Side-chain replacements in a nanobody against an acylphosphatase

The target is an acylphosphatase from a Poribacteria bacterium: MVVAFDVRVSGRVQGVGYRYYARACADTAGVAGYVRNVPNGMVEAVIVGSAEACDEMLRALRKGPLGGRVDDVTAHRLSPPPRYDDFRVTY

The starting nanobody, numbered sequentially along its chain: QVQLVESGGGLVQAEGSLRLSCLVSGDTSDANVMGWYRQAPGKQREFVARIFSSGSIKYADSVRGRFTISKDNSKKTLYLQMGSLQPEDTAVYYCRLNGYGIYWGQGTQVTVSS

Here is the predicted structure of the unmutated complex.
């Protein structure tokens, strides 16, 4: 069963390579969706995949890249799951 | 229940080629991603290539240009064509399917001699 989450990440997460880190993690986990910077300094992502793959992705998003600091990650289930066929960095 | 069986591994000289196969059995109607991963001795398992059900393909940087992932839905088989093999490609290669759950094969050994 495919599940989806809307994810918000706070901390020092913009300008530190977070979005490209997230894309690499999504490729590893087999998760579709997107990641972008939002004007309030947070990072937004949508992740779509199996429950276990999304859990793998969320653990990676909580860790973040070496150049940043992740203070909080919130995730809200999306129903129905949106359709994506890749994981992209967007704007 | 989904089962994955890899084959095609073996010993090959550097600059050589191998084609790995992953035969999928069971109900795959909810599969949305298939991929190849590898684990070298003493290292973590790493991503090699994946293909979404839509046909979208991604490769790890270390194999881009040398490896090709493909699938044949009629044969329920995922392939990895590996070219220009180097000793650093030595690993156990695993097939993975993301569907209702996450399914792994048992792995096939690839050894590249210098």
């Amino acid at each position: 069963m495919v599940v989806a989450f809307d994810v918000r990440v706070s901390g020092r997460v913009q300008g530190v390579g977070y979005r490209y880190y997230a894309r690499a993690c999504a490729d590893t986990a087999g998760v579709a969706g997107y990641v972008r910077n939002v004007p309030n300094g947070m990072v937004e992502a949508v992740i779509v995949g199996s429950a276990e793959a999304c859990d793998e992705m969320l653990r990676a998003l909580r860790k973040g890249p070496l150049g940043g600091r992740v203070d909080d990650v919130t995730a809200h289930r999306l129903s129905p799951p949106p359709r994506y066929d890749d994981f992209r960095v967007t704007y | 229940q989904v089962q994955l069986v890899e084959s095609g591994g073996g010993l090959v000289q550097a600059e050589g080629s191998l084609r790995l196969s992953c035969l999928v059995s069971g109900d795959t109607s909810d599969a949305n991603v298939m991929g190849w991963y590898r684990q070298a001795p003493g290292k973590q398992r790493e991503f090699v290539a994946r293909i979404f059900s839509s046909g979208s393909i991604k490769y790890a940087d270390s194999v881009r240009g040398r490896f090709t992932i493909s699938k044949d839905n009629s044969k329920k088989t995922l392939y990895l064509q590996m070219g220009s093999l180097q000793p650093e490609d030595t690993a156990v290669y695993y097939c993975r399917l993301n569907g209702y759950g996450i399914y792994w094969g048992q792995g096939t050994q690839v050894t590249v001699s210098s």

All structures and binding effects described here come from prediction, not from measurement.

Q: What happens when the binder changes phenylalanine 52 to arginine, asparagine 98 to alanine and glycine 99 to aspartate?

A: The result is a much poorer predicted binder than the start, the running best. In CDR2, Phe52 rests against the target's Ala32, Asp85 and Asp86. In CDR3, Asn98 hydrogen-bonds to the target backbone at Ala29 and Gly30, while Gly99 only grazes the surface. The variant has no reliable placement, and no single replacement can be blamed.

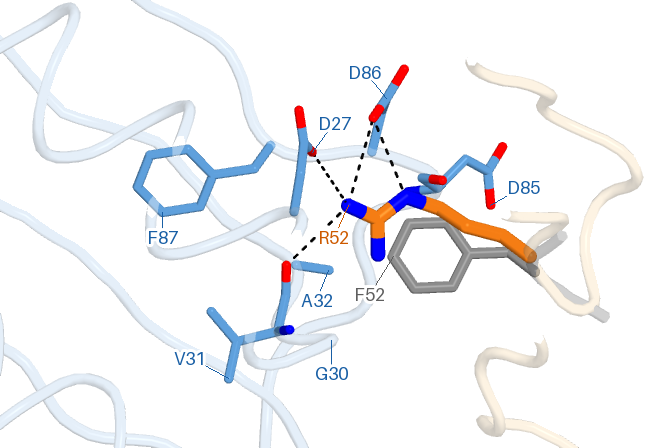
Phenylalanine 52 to arginine near target Ala32, Asp85 and Asp86, with the old side chain gray, the new one orange and target residues blue. Dashes in these pictures mark polar contacts in a single prediction; the discussion ignores those that don't recur across predictions.

Q: What about phenylalanine 52 to leucine, on its own?

A: The calculation strongly disfavors it and finds no convincing complex. Leucine is still hydrophobic, but it is smaller and branched, so the broad, flat ring probably matters for covering the target's Ala32 and the nearby aspartates.

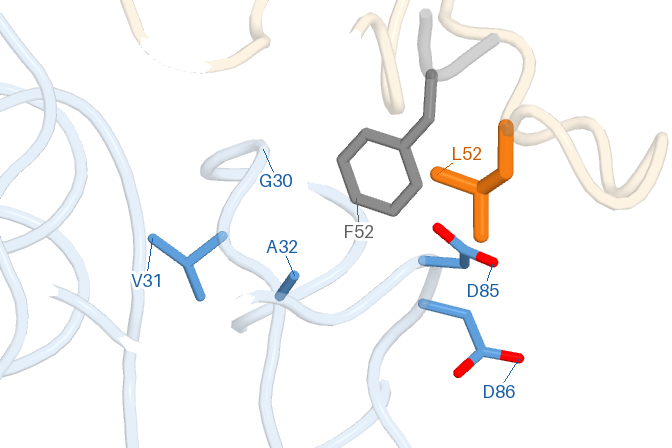
Phenylalanine 52 to leucine beside target Ala32, Asp85 and Asp86.

Q: In CDR3, what follows from glycine 99 to alanine, tyrosine 100 to glycine and isoleucine 102 to valine?

A: This is a better predicted binder, and it becomes the running best with all three replacements. Positions 99 and 100 only skim the target near Met1 and Ser50, before and after. Ile102 lies against the target's Glu52 and Ala53; Val102 keeps the Glu52 contact and adds a hydrogen bond to it through its own backbone. Shedding bulk may let the loop settle closer, though this step cannot apportion the credit.

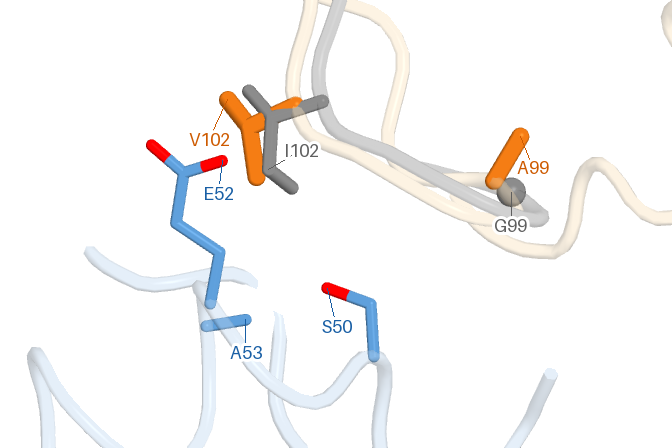
Isoleucine 102 to valine and glycine 99 to alanine, with target Ser50, Glu52 and Ala53.

Q: How does glycine 101 to tyrosine fare in the same loop?

A: It is expected to be a far weaker binder than the running best. Gly101 just brushes the target's Ser50 and Glu52, and with tyrosine there the complex cannot be modelled with confidence. A large ring may crowd this edge or distort the loop.

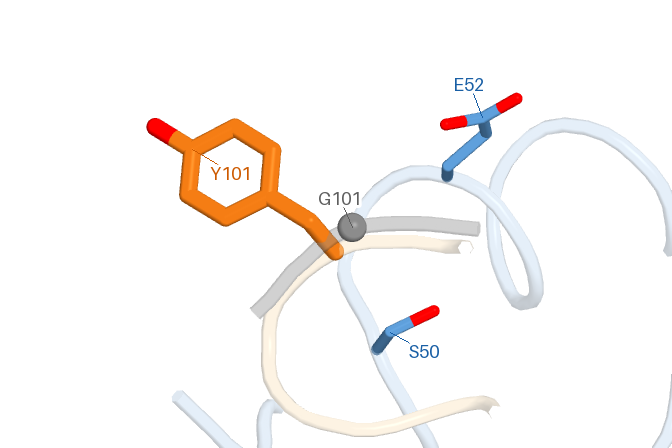
Glycine 101 to tyrosine near target Ser50 and Glu52.

Q: Back in CDR2, what does phenylalanine 52 to aspartate do?

A: The calculation disfavors it heavily. In the running best, the ring covers the target's Gly30, Val31, Ala32, Asp85 and Asp86. Aspartate gives up that surface and brings a negative charge toward acidic residues, which plausibly explains why no dependable binding mode emerges.

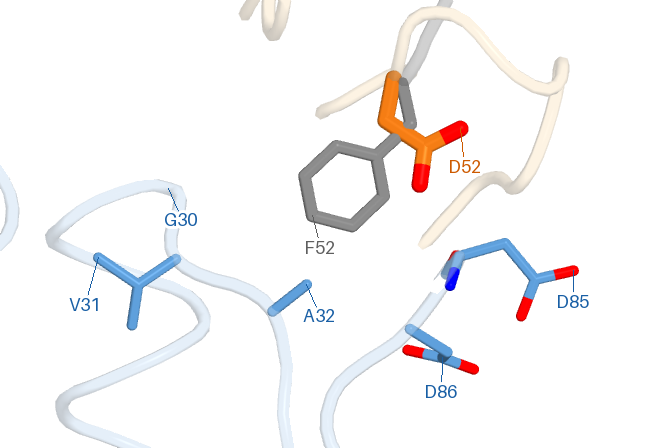
Phenylalanine 52 to aspartate, laid onto the earlier design's pose, with the target's Gly30 to Ala32 stretch, Asp85 and Asp86.

Q: What is the effect of arginine 96 to lysine, at the base of CDR3?

A: A much poorer predicted binder results, with no settled position on the target. Arg96 forms a salt bridge with the target's Glu56, lies against Ala29 and hydrogen-bonds to the backbone of Thr28 and Ala29. Lysine keeps the charge, but its single amino group probably cannot span these partners as arginine's flat guanidinium group does.

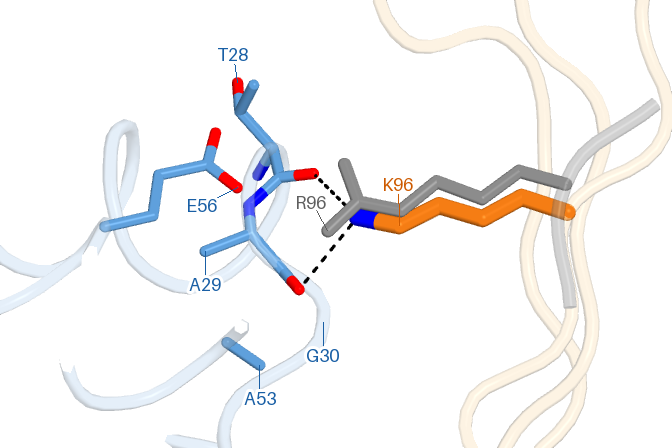
Arginine 96 to lysine among target Thr28, Ala29 and Glu56.

Q: And arginine 96 to valine?

A: This too is expected to bind far more weakly, and its placement is uncertain. Valine is short and nonpolar, so it can offer neither the salt bridge to the target's Glu56 nor side-chain hydrogen bonds to the helix end at Thr28 and Ala29.

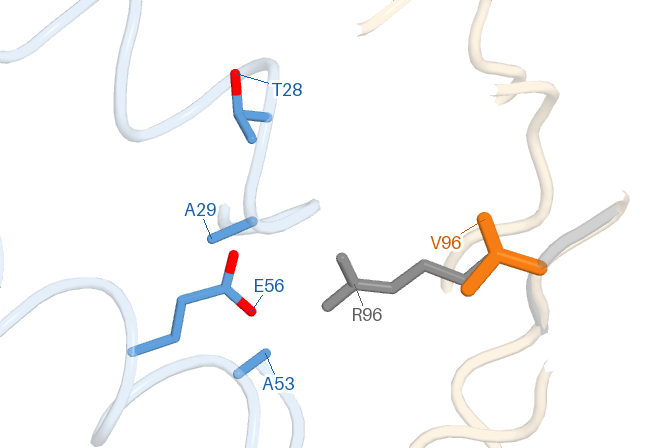
Arginine 96 to valine, laid onto the earlier design's pose, near target Thr28, Ala29 and Glu56.

Q: What comes of glycine 101 to threonine?

A: Predicted binding is about the same, and the running best keeps its glycine. Thr101 turns a glancing contact into a hydrogen bond with the target's Glu52. Such a bond may gain little where water can serve equally well. The position evidently accepts a small polar side chain, which suggests that tyrosine's difficulty is its size.

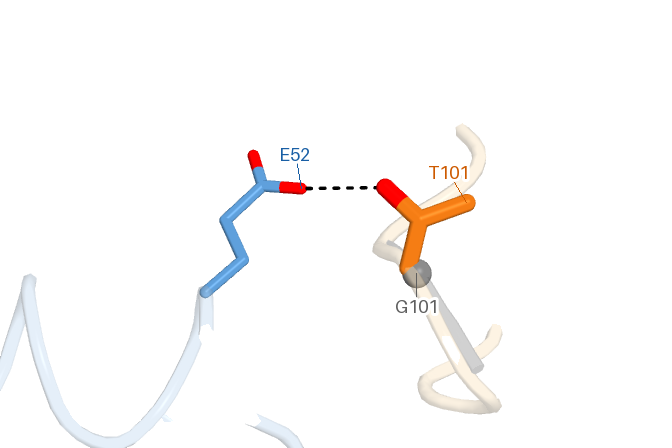
Glycine 101 to threonine next to target Glu52.

Q: Suppose the binder changes isoleucine 57 to threonine, lysine 58 to tyrosine and valine 102 to isoleucine?

A: The combination is strongly disfavored by the calculation, which cannot place it reliably. Ile57 has no lasting target contact, and Ile102 restores the starting residue. Lys58, in CDR2, makes salt bridges to the target's Asp27 and Asp86 and a hydrogen bond to the Phe87 backbone. Losing its charge is the likeliest cause, although this step does not isolate it.

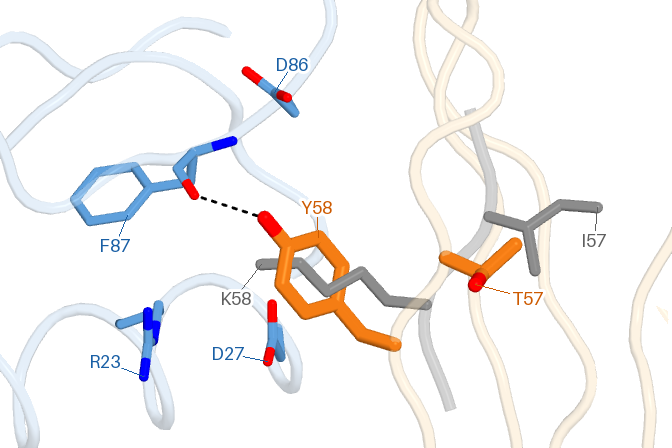
Lysine 58 to tyrosine and isoleucine 57 to threonine, with target Arg23, Asp27, Asp86 and Phe87.

Q: How does CDR3 respond to arginine 96 to serine, asparagine 98 to aspartate and glycine 101 to alanine?

A: The design is a far poorer predicted binder, without a credible docked structure. Serine cannot stand in for Arg96 at the target's Glu56, and aspartate lacks the amide with which Asn98 can donate hydrogen bonds to the target backbone at Ala29 and Gly30. Either loss could matter, and the effect of Ala101 is hidden among them.

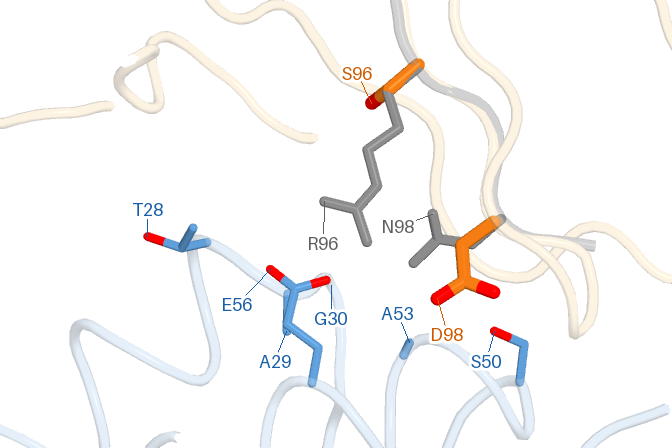
Arginine 96 to serine and asparagine 98 to aspartate, laid onto the earlier design's pose, near target Thr28, Ala29, Gly30 and Glu56.

Q: What does alanine 99 to glycine, a return to the starting residue, show?

A: The calculation is essentially indifferent, so Ala99 stays. Either residue only grazes the target's Met1 and Ser50. The earlier gain in CDR3 therefore probably comes from Gly100, Val102 or both.

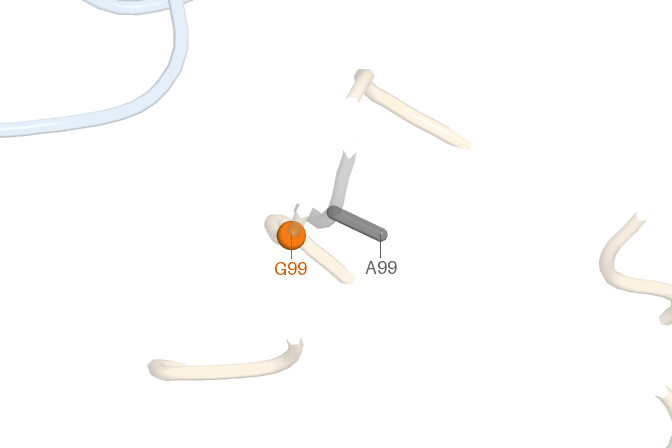
Alanine 99 to glycine, with no target residue close enough to be drawn.

Q: Now take valine 33 to alanine, alanine 99 to glycine and valine 102 to phenylalanine. What follows?

A: A much weaker binder is expected, and no trustworthy complex appears. Val33, in CDR1, sits against the target's Gly30, and Val102 against Glu52. Since Gly99 alone makes little difference, suspicion falls on a gap left by Ala33, crowding by Phe102, or both.

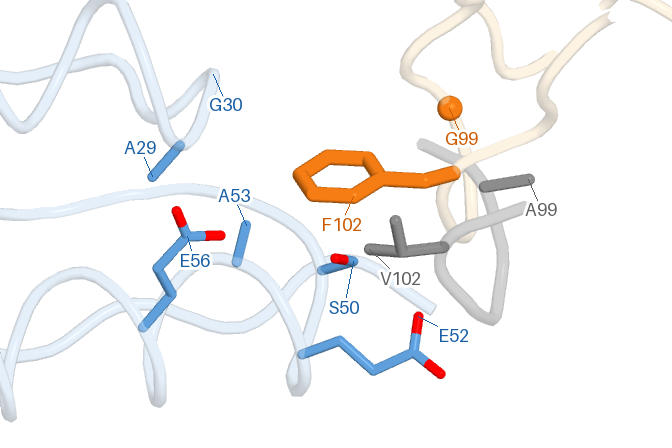
Valine 102 to phenylalanine and alanine 99 to glycine, near target Ser50, Glu52, Ala53 and Glu56.

Q: Where does phenylalanine 52 to tyrosine lead?

A: It leads to a far poorer predicted binder whose docking is unresolved. The ring survives, and only a hydroxyl is added. The old contacts, with the target's Gly30 to Ala32 stretch, Asp85 and Asp86, do not settle why this matters, but the site may lack room or a partner for that hydroxyl.

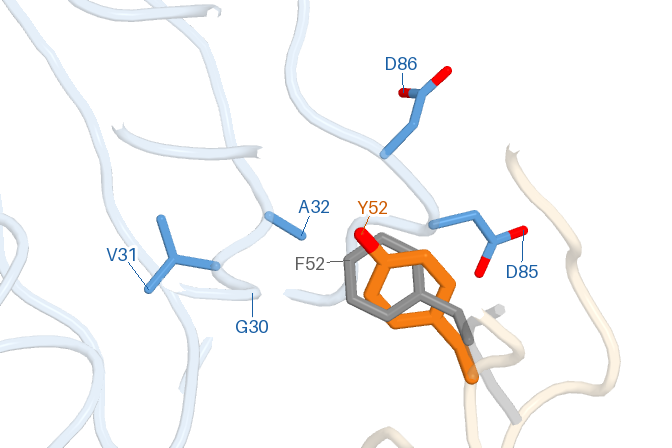
Phenylalanine 52 to tyrosine beside target Gly30, Val31, Ala32, Asp85 and Asp86.

Q: In CDR1, what does aspartate 30 to leucine bring?

A: The calculation disfavors it by a wide margin and yields no firm placement. The binder's Asp30 makes only a faint contact with the target's Met1, so contacts do not explain the result. An effect on the shape of CDR1 is possible.

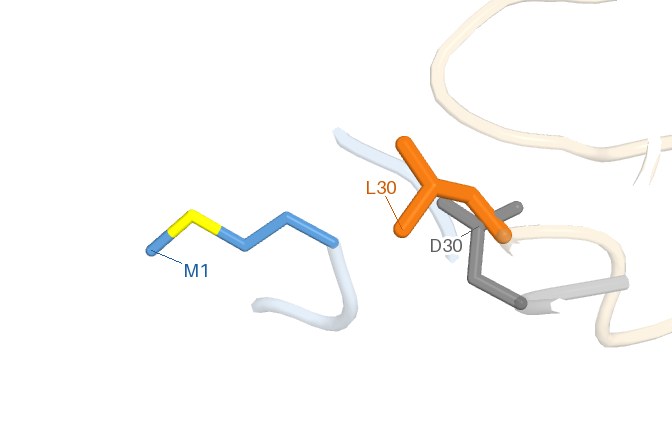
Aspartate 30 to leucine near target Met1.

Q: What happens with lysine 58 to arginine in CDR2?

A: This is a much better predicted binder, and Arg58 is carried forward in the new running best. It keeps lysine's salt bridges to the target's Asp27 and Asp86, the close fit against Asp27 and the hydrogen bond to the Phe87 backbone. Both side chains sit near the like charge of the target's Arg23, but arginine also lies snugly against it. Guanidinium groups spread their charge and can stack, so added packing with the salt bridges intact may explain the gain.

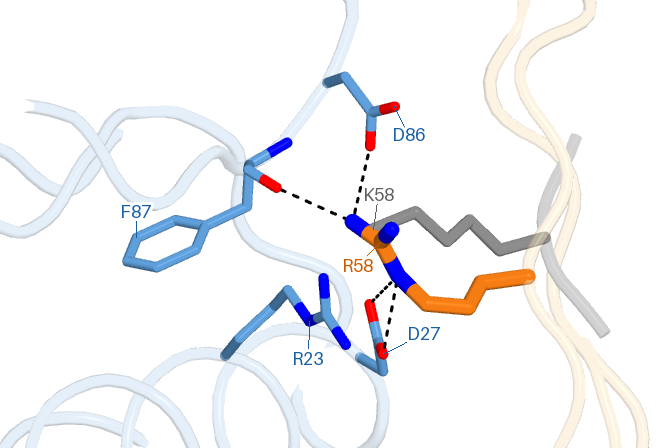
Lysine 58 to arginine among target Arg23, Asp27, Asp86 and Phe87.

Q: From there, what about arginine 58 to tyrosine?

A: It is expected to be a far weaker binder than the running best, with no clear binding mode. Tyrosine offers a flat surface but cannot form salt bridges with the target's Asp27 and Asp86. The position appears to need positive charge.

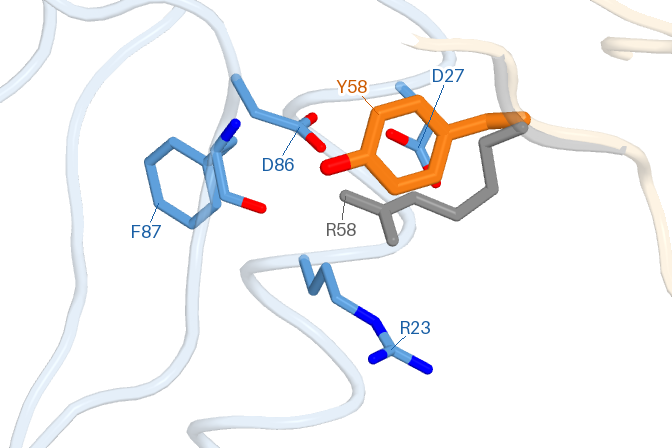
Arginine 58 to tyrosine, laid onto the earlier design's pose, with target Arg23, Asp27, Asp86 and Phe87.

Q: How do arginine 58 to lysine, arginine 96 to leucine and alanine 99 to histidine work out together?

A: They are heavily disfavored, and the modelled complex is unreliable. Lys58 undoes a predicted gain, though earlier designs dock with it. Leu96 removes the polar links to the target's Thr28, Ala29 and Glu56, making it the main suspect. What histidine does where Ala99 skims the target's Ser50 cannot be separated out.

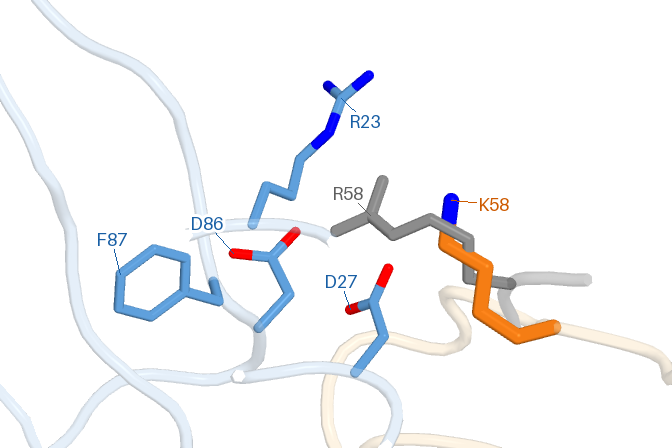
Arginine 58 to lysine near target Arg23, Asp27, Asp86 and Phe87.

Q: What does arginine 96 to serine do by itself?

A: It makes a much poorer predicted binder, again with no assured placement. Serine can hydrogen-bond, but it is uncharged and probably too short to link the target's Thr28 and Ala29 with Glu56. Even with Arg58 present, the design seems to depend on Arg96.

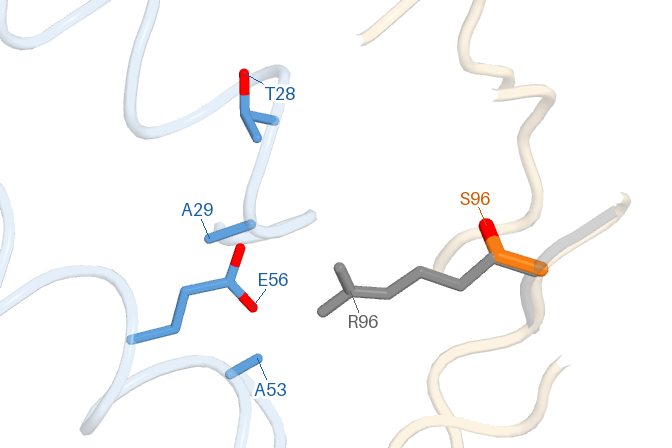
Arginine 96 to serine, laid onto the earlier design's pose, near target Thr28, Ala29 and Glu56.

Q: What results from aspartate 30 to asparagine, serine 56 to aspartate and valine 102 to alanine?

A: Far weaker binding is expected, and the variant finds no secure position. Ser56, in CDR2, touches and hydrogen-bonds to the target's Asp86, so aspartate there would set like charges together. Ala102 offers less surface to the target's Glu52, while the binder's Asp30 has only its slight contact with Met1 to lose. Repulsion is a plausible cause, but the three effects are entangled.

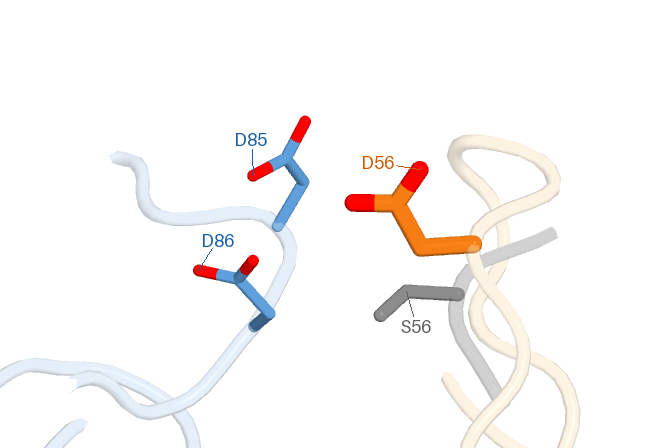
Serine 56 to aspartate beside target Asp85 and Asp86.

The best design overall carries Arg58, Ala99, Gly100 and Val102. It is a much better predicted binder than the start, with a confidently modelled interface: QVQLVESGGGLVQAEGSLRLSCLVSGDTSDANVMGWYRQAPGKQREFVARIFSSGSIRYADSVRGRFTISKDNSKKTLYLQMGSLQPEDTAVYYCRLNAGGVYWGQGTQVTVSS

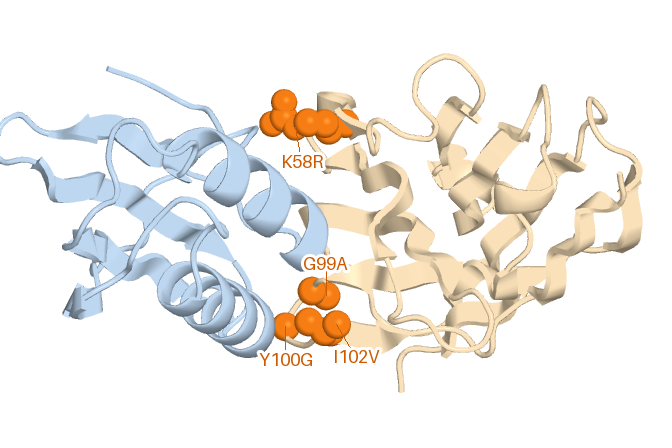
The whole final complex, with the target pale blue, the binder pale orange and side chains that differ from the start as orange spheres.

The predictions favor meeting this target's acidic residues with arginine. The binder's Arg58 and Arg50 both pair with the target's Asp27 and Asp86, while Arg96 ties Glu56 to the backbone of Thr28 and Ala29. Lysine is a poorer predicted choice at both 58 and 96. At binder position 52 they favor phenylalanine, which covers the target's Val31, Ala32 and Asp86; leucine, aspartate and tyrosine are all strongly disfavored.

Around these anchors, the binder's Tyr37 and Asn98 hydrogen-bond to the target backbone from Thr28 to Gly30, and Ser54 and Ser56 to the loop at Asp85 and Asp86. Val33 and Phe47 add nonpolar contact. None of these is tested alone.

From binder positions 99 to 102 the predictions favor small residues, with Gly100 making a backbone hydrogen bond to the target's Met1 and Val102 resting on Glu52. They argue against a bulky ring at 101, uncharged residues at 58 or 96, leucine at 30 and, less certainly, negative charge facing the target's Asp85 and Asp86.